# Substitutions in a minibinder against a Nostocales restriction endonuclease

The target was a restriction endonuclease from Nostocales.

Target sequence: MWEIEGGRREVPIIDHESYLLVGIADLITDEEVIEVKNIKNWKHAVGQVFAYWYYFSEYPNSVNKQLIPRIHLFGGNGFDDYKIQPCESLMKTVFYPHTDAIRVTYAEDDDFFIEDDE

Starting minibinder, 91 residues: LVEDVLEAFYYSRLETERRIRRAGYSEEEARRIAGRSIVAMLREIRRRGSLADLGVDNEEMYEFYASPEISMAELRRLARRARRRLRRRRR

Modelled complex:
Amino acid sequence: MWEIEGGRREVPIIDHESYLLVGIADLITDEEVIEVKNIKNWKHAVGQVFAYWYYFSEYPNSVNKQLIPRIHLFGGNGFDDYKIQPCESLMKTVFYPHTDAIRVTYAEDDDFFIEDDE
Amino acid sequence: LVEDVLEAFYYSRLETERRIRRAGYSEEEARRIAGRSIVAMLREIRRRGSLADLGVDNEEMYEFYASPEISMAELRRLARRARRRLRRRRR
């Protein structure tokens, strides 16, 4: 009945063979797996988005469509708020043989939603 | 480089634990689930040949991330062994 354009939030990730919960993704859309993180914690986002991308794009019985792994960073105060380049570099290192289609975006304000660990 | 990659997954396990606990699981269950999740992912990464140039031994890495409690001290030891392996290969 209710369809949410732009994605689903806090999506549980279930291993299709063991049926165990293996994680909870921040945001999943028709094209992207998105981890939203305060820029101070950018390294946290890289490992998390890879794990969720793996389970949605590569795991057996997932949809055939390969989702784009995306990290959206927010916050900052003009002095250390642009960790986009180091984040992209680490993502490329982690994702290299699996996919080249990665995204890192930034907004000073939280454009998606407020991070849960205030 | 090897530290950065290992740290990314270390923090990922910790945040995954936090999210699983918020979904209603005990701390012990969250640790077990998060460790299993990270290890399953890492096995697939290595099966495809990813991260091979980092010098990390598969079993050491899997054992570290599957542990009930993980620590930065153990992560640094894992990274040190990986760097030693890379130096030996380059001689």

All structures and binding outcomes here were computed predictions, and none was confirmed by experiment.

## I20V

The first mutant, I20V, ranked about level with the starting design. Ile20, in the binder's first helix, had rested against the target's Leu21, and valine, one carbon shorter, found no lasting partner. That small hydrophobic contact apparently counted for little, and the starting design stayed in place.

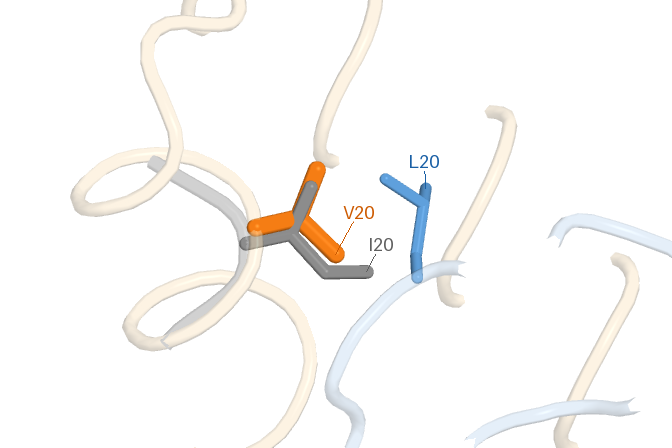
I20V near target Leu20, with the old binder laid onto the new pose, the old side chain in gray, the new one in orange and the target in blue. Throughout, dashed lines are the polar contacts of just the one model drawn; the text counts only contacts that most of the models share.

## S37L/I45Q

Next came S37L/I45Q, a pair in the second helix that was predicted to boost binding. Ser37 had hydrogen-bonded to the backbone of target Val22, whereas leucine packed against Val22 and Asp15. Gln45 kept isoleucine's contact with target Phe50, reached His98, and added a hydrogen bond to the backbone of Val94, which an isoleucine side chain cannot make.

Elsewhere, binder Asp4 and Tyr25 gained packing, while binder Arg19 lost a hydrogen bond. Either the larger nonpolar surface or the new amide could have helped, but they arrived together, so neither could take the credit. Both were carried forward.

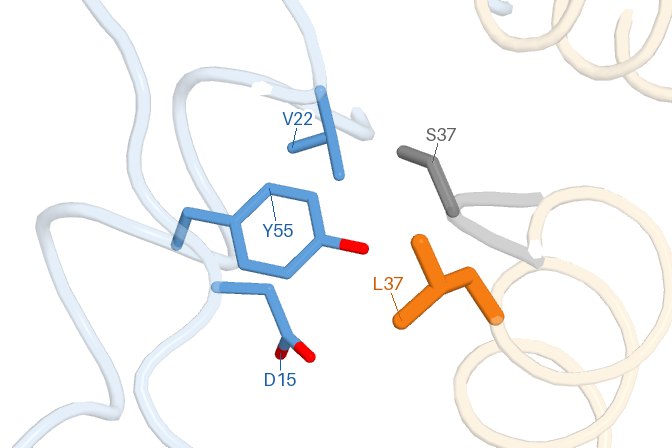
S37L beside target Asp15, Val22 and Tyr55.

## R18E

Reversing a charge in the first helix with R18E left predicted binding essentially unchanged. Neither arginine nor glutamate stayed in contact with the target, which probably explained why so drastic a chemical change went unnoticed. The substitution was not kept.

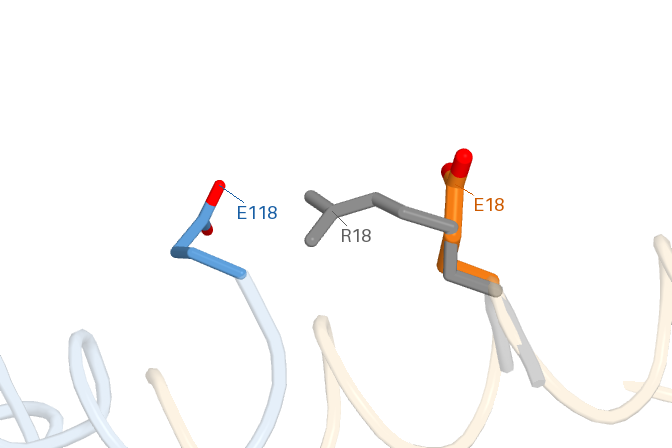
R18E, shown with target Glu118.

## S12Y

With S12Y, also in the first helix, came a predicted gain. Serine had sat against target Gly47 and hydrogen-bonded to its backbone. Tyrosine spread across Gly47, Gln48 and Ala51 of that target helix and bonded to the backbone of Val22, on a target strand.

Why might such a large residue have fitted? Glycine and alanine leave room on the face of a helix, and the ring plausibly filled it while carrying its hydroxyl over to the strand. This mutant became the best design so far.

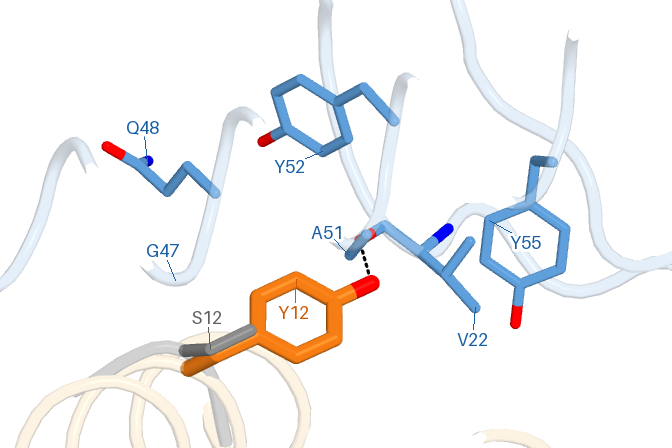
S12Y among target Val22, Gly47, Gln48, Ala51, Tyr52 and Tyr55.

## V5Y

Another tyrosine in the first helix, V5Y, ranked no higher or lower to speak of. Valine had touched target Leu90 and Val94, and tyrosine kept only Val94. Binder Leu1 picked up Leu90, while binder Ser50 lost its hydrogen bonds to the target backbone. The gains and losses seemed to cancel, and Val5 stayed.

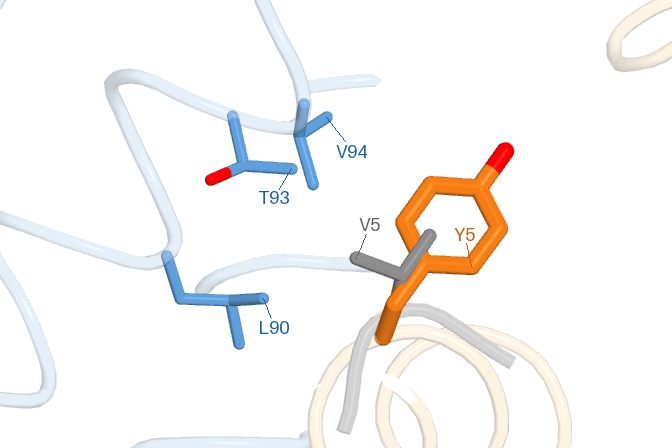
V5Y next to target Leu90, Thr93 and Val94.

## R19A

R19A was predicted to diminish binding. From the first helix, the long arginine side chain had lain along Val22 and Gly23 of the target strand, whereas alanine touched only the neighboring Leu21. A lone methyl group probably left too much of that strand uncovered, and the mutant was set aside.

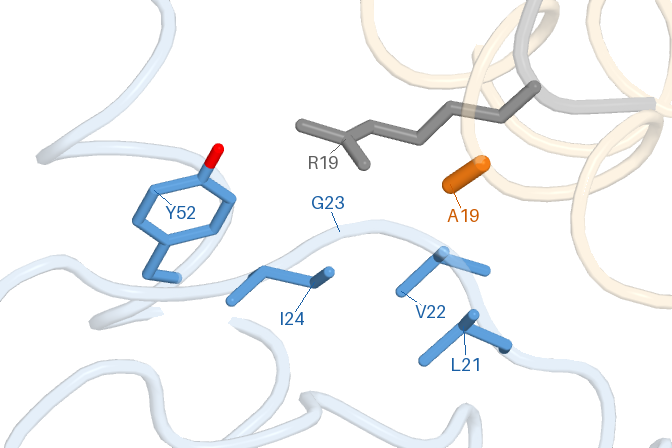
R19A with target Leu21, Val22, Gly23, Ile24 and Tyr52.

## V5L/M41V

The double mutant V5L/M41V ranked far lower than the best design so far. In the first helix, Val5 had packed against target Leu90 and Val94, and in the second, Met41 had lain against target Phe50, Ala51 and Tyr54.

The mutant could not be placed reliably on the target, so there were no new contacts to read. A short, branched valine might well have failed to reach where methionine did, but the leucine could also have contributed. Both substitutions were dropped.

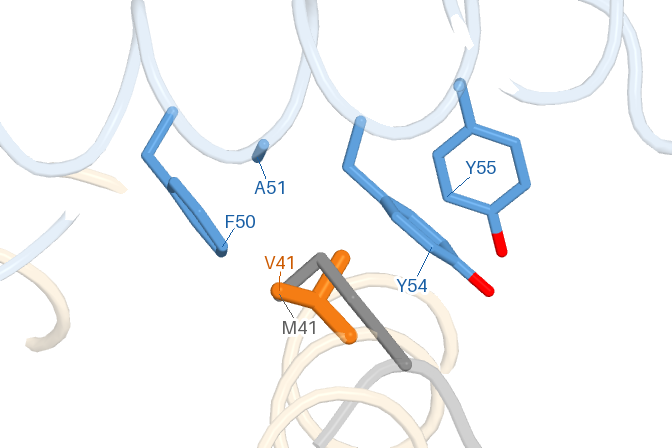
M41V with target Phe50, Ala51, Tyr54 and Tyr55.

## M41Y/S50V

M41Y/S50V brought a large predicted loss and was discarded. It replaced the flexible methionine facing target Phe50, Ala51 and Tyr54 with a rigid ring. It also removed the serine, in the loop after the binder's second helix, that had touched target His98 and hydrogen-bonded to the backbone of Val94 and Tyr96.

Again, no trustworthy arrangement of the complex emerged. Crowding by the tyrosine and disturbance of the loop were both plausible, and this mutant could not separate them.

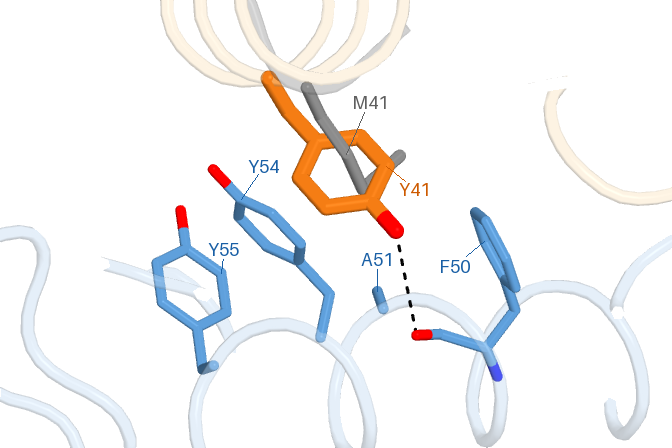
M41Y beside target Phe50, Ala51, Tyr54 and Tyr55.

## R19Y

Back in the first helix, R19Y ranked higher and was carried forward. Where arginine had covered target Val22 and Gly23, tyrosine lay over Leu21, Gly23 and Ile24. Its neighbors gained too, with binder Tyr12 reaching target Tyr52, and binder Glu15 packing against and hydrogen-bonding to target His44.

Taken with the alanine result, this suggested that the strand favored a sizable, uncharged partner, able to lie over the glycine and meet the hydrophobic residues on either side.

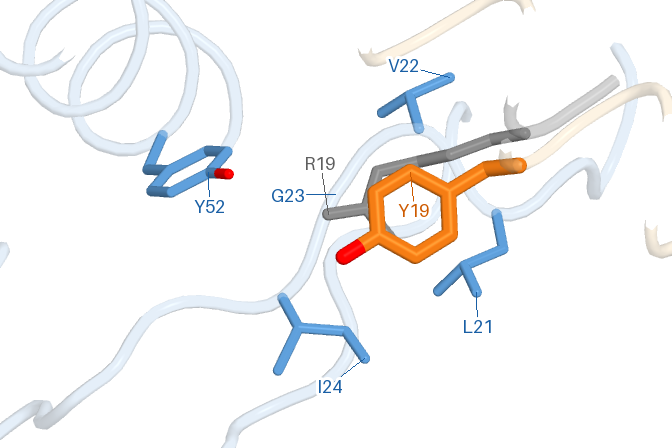
R19Y alongside target Leu21, Val22, Gly23, Ile24 and Tyr52.

## F9M

F9M made no appreciable difference to predicted binding. Methionine met target Phe50 from the first helix, just as phenylalanine had, so an aromatic ring did not appear necessary. Elsewhere, binder Met41 lost touch with that same target residue, and binder Ser50 gained a hydrogen bond to target His98. The binder kept Phe9.

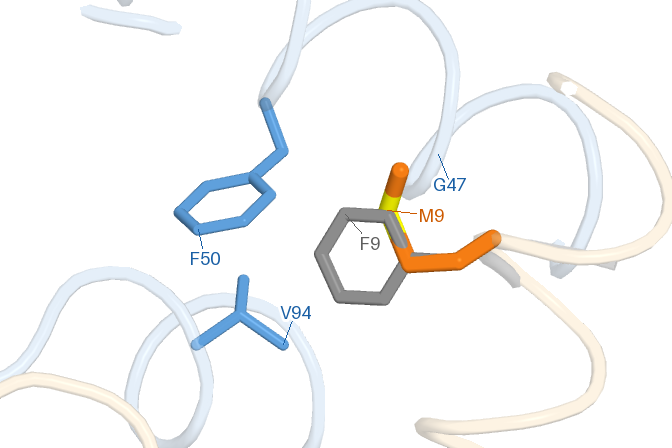
F9M near target Gly47, Phe50 and Val94.

## S50F

The loop substitution S50F ranked about the same as the best design so far. Serine's hydrogen bonds to the backbone of target Val94 and Tyr96 disappeared, and the new ring settled against the target's Phe50, Trp53, Phe95 and His98. Aromatic packing seemed to make up for the polar contacts without surpassing them, and serine was retained.

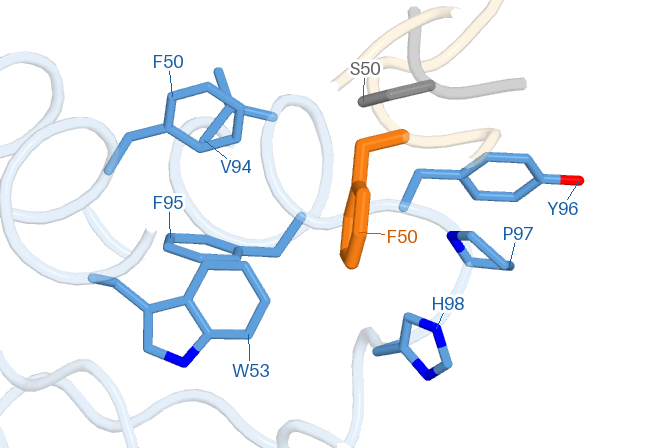
The binder's S50F among target residues including Phe50, Trp53, Phe95 and His98.

## Y11E

Y11E gave neither a predicted gain nor a loss, and was not adopted. Tyr11, in the first helix, had leaned on target Lys43 and His44, and glutamate kept only the histidine. One might have expected an acid to pair with the lysine, but no such salt bridge appeared.

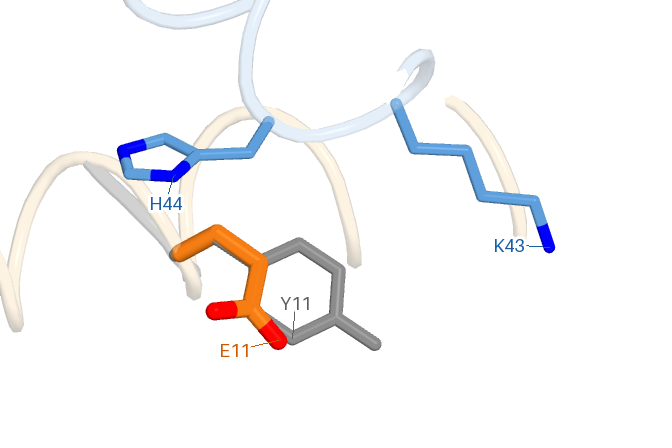
Y11E beside target Lys43 and His44.

## Y11S

Shrinking the same residue with Y11S also left the ranking about where it was. Serine, like glutamate, touched target His44 and gave up Lys43. With aromatic, acidic and small polar residues all faring alike, this position appeared to ask little of its side chain. Tyr11 remained in the binder.

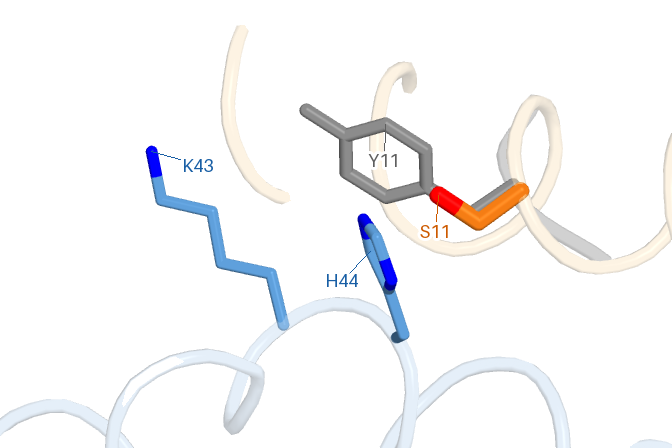
Y11S beside target Lys43 and His44.

## G49S

Predicted binding held steady with G49S, in the loop after the second helix. Glycine had only grazed target Pro97, and serine made fuller contact with it. Next door, however, binder Ser50 lost its hold on target Val94, Tyr96 and His98. The loop may simply have traded one set of contacts for another, and the glycine stayed.

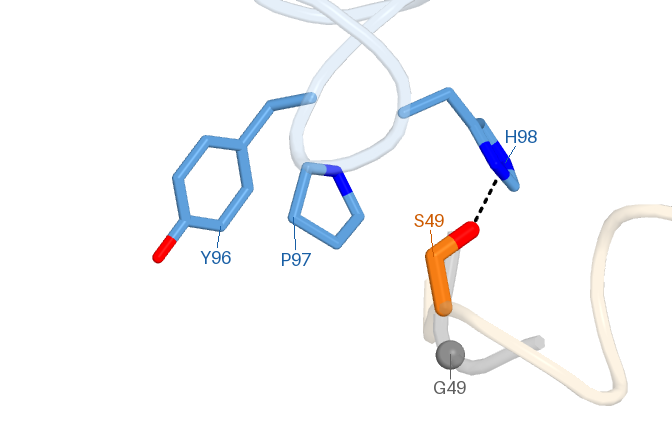
G49S near target Tyr96, Pro97 and His98.

## L51A

In the same loop, L51A produced a predicted loss. Leucine had packed against target Val94, while alanine merely brushed Tyr96. The changes reached the first helix as well, where binder Tyr12 lost its packing with target Gly47 and Tyr52, and binder Asp4 its packing with target Lys43. Leucine's hydrophobic bulk may therefore have helped seat the binder as a whole, and it was kept.

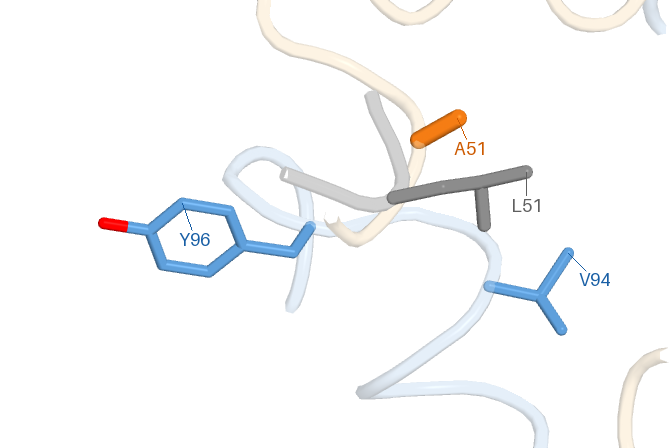
L51A with target Val94 and Tyr96, the old binder superimposed on the new pose.

## L1M

At the binder's N-terminus, L1M was predicted to boost binding. Leucine had reached only target Thr93, but methionine extended along that helix to touch Ser89 and Leu90 too. Its longer, unbranched side chain probably followed the helical surface more easily. This mutant took over as the best design so far.

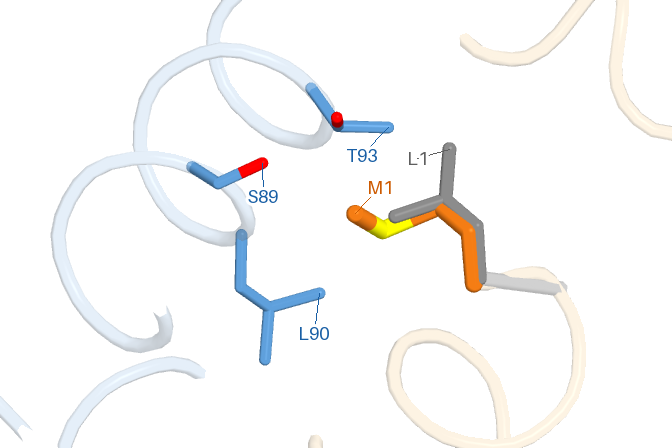
L1M against target Ser89, Leu90 and Thr93.

## E15L

E15L, in the first helix, ranked on a par with the best design so far. Glutamate had hydrogen-bonded to target His44, Gln48 and Tyr52. Leucine simply rested against Gln48, and binder Tyr12 lost its contact with target Tyr52.

The contacts alone did not explain why this cost so little. One possibility was that the hydrogen bonds only just repaid the price of taking a charged group out of water. The substitution was not carried forward.

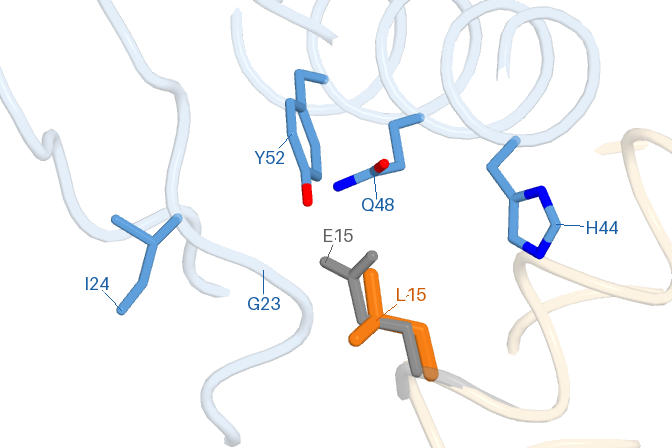
E15L with target Gly23, Ile24, His44, Gln48 and Tyr52.

## Y19M

Y19M was about neutral for predicted binding. Methionine covered the same target residues as tyrosine, namely Leu21, Gly23 and Ile24, although binder Glu15 lost its hydrogen bonds to target His44 and Gln48. This fitted the idea that position 19 benefited from a large, mostly nonpolar side chain, with or without a ring. The binder kept Tyr19.

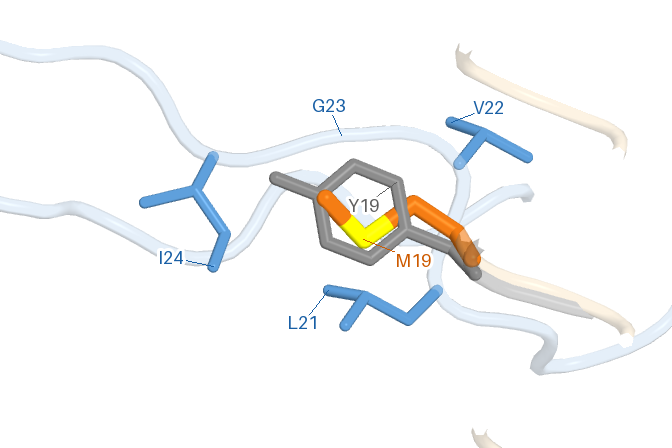
Y19M along target Leu21, Val22, Gly23 and Ile24.

## M41Y/R48S

M41Y/R48S, both in the second helix, was predicted to diminish binding sharply and was rejected. Tyr41 still touched target Phe50 and Tyr54 but lacked methionine's contact with Ala51. Arg48 had formed a salt bridge with target Glu58 and lain against His98, whereas serine touched only Pro97. Farther off, binder Met1 lost target Ser89 and Leu90, and binder Tyr12 lost its hydrogen bond to target Val22.

Every mutant that replaced the binder's Met41 thus ranked far lower, which suggested a snug site suited to methionine. Each carried a second substitution, though, and here the missing salt bridge could also have mattered.

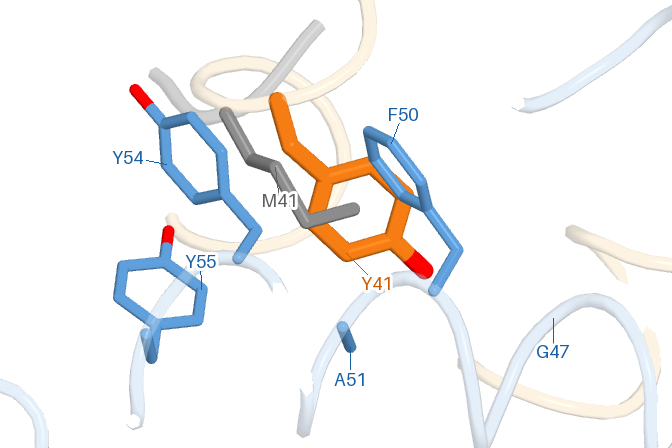
M41Y among target Gly47, Phe50, Ala51, Tyr54 and Tyr55.

## L1M/S12Y/R19Y/S37L/I45Q

The best design overall combined L1M/S12Y/R19Y/S37L/I45Q. It ranked far higher than the starting design, and its interface was predicted with confidence.

Final sequence: MVEDVLEAFYYYRLETERYIRRAGYSEEEARRIAGRLIVAMLREQRRRGSLADLGVDNEEMYEFYASPEISMAELRRLARRARRRLRRRRR

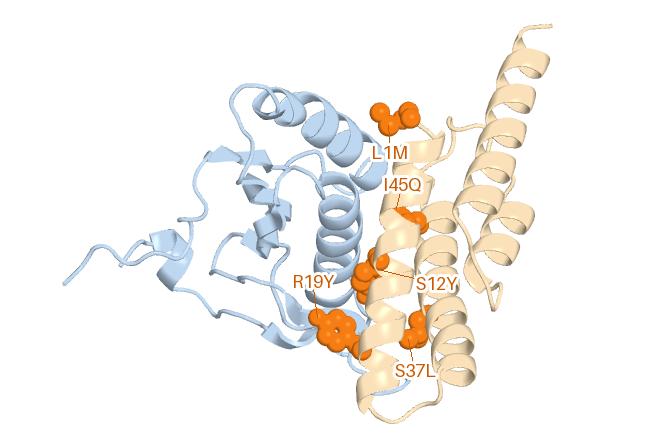
The whole final complex, with the target in pale blue, the binder in pale orange and the side chains that differ from the start as orange spheres.

## What the predictions favored

So what did this target want from a binder? The clearest predicted gains came from side chains that covered more of its surface. At binder position 12, that meant a tyrosine lying over target Gly47 and Ala51 and bonding to the Val22 backbone. At position 19, it meant tyrosine or methionine across target Leu21, Gly23 and Ile24, and at position 1, methionine along target Ser89, Leu90 and Thr93. The binder's Leu37 and Gln45 were favored as a pair.

Around these lay hydrophobic contacts from residues present at the outset: binder Met41 against target Phe50, Ala51 and Tyr54, and binder Val5 and Phe9 around target Val94. Binder Asp4 and Glu7 paired with target Lys43, and binder Arg48 with target Glu58, although none of these salt bridges was tested alone.

Binder positions 5, 9, 11, 15, 18, 20, 49 and 50 tolerated the single substitutions tried without improving, so extra bulk was no guarantee of a predicted gain. The predictions argued against cutting positions 19 or 51 down to alanine and, on the evidence of double mutants only, against replacing the flexible Met41 with a short branched residue or a bulky ring.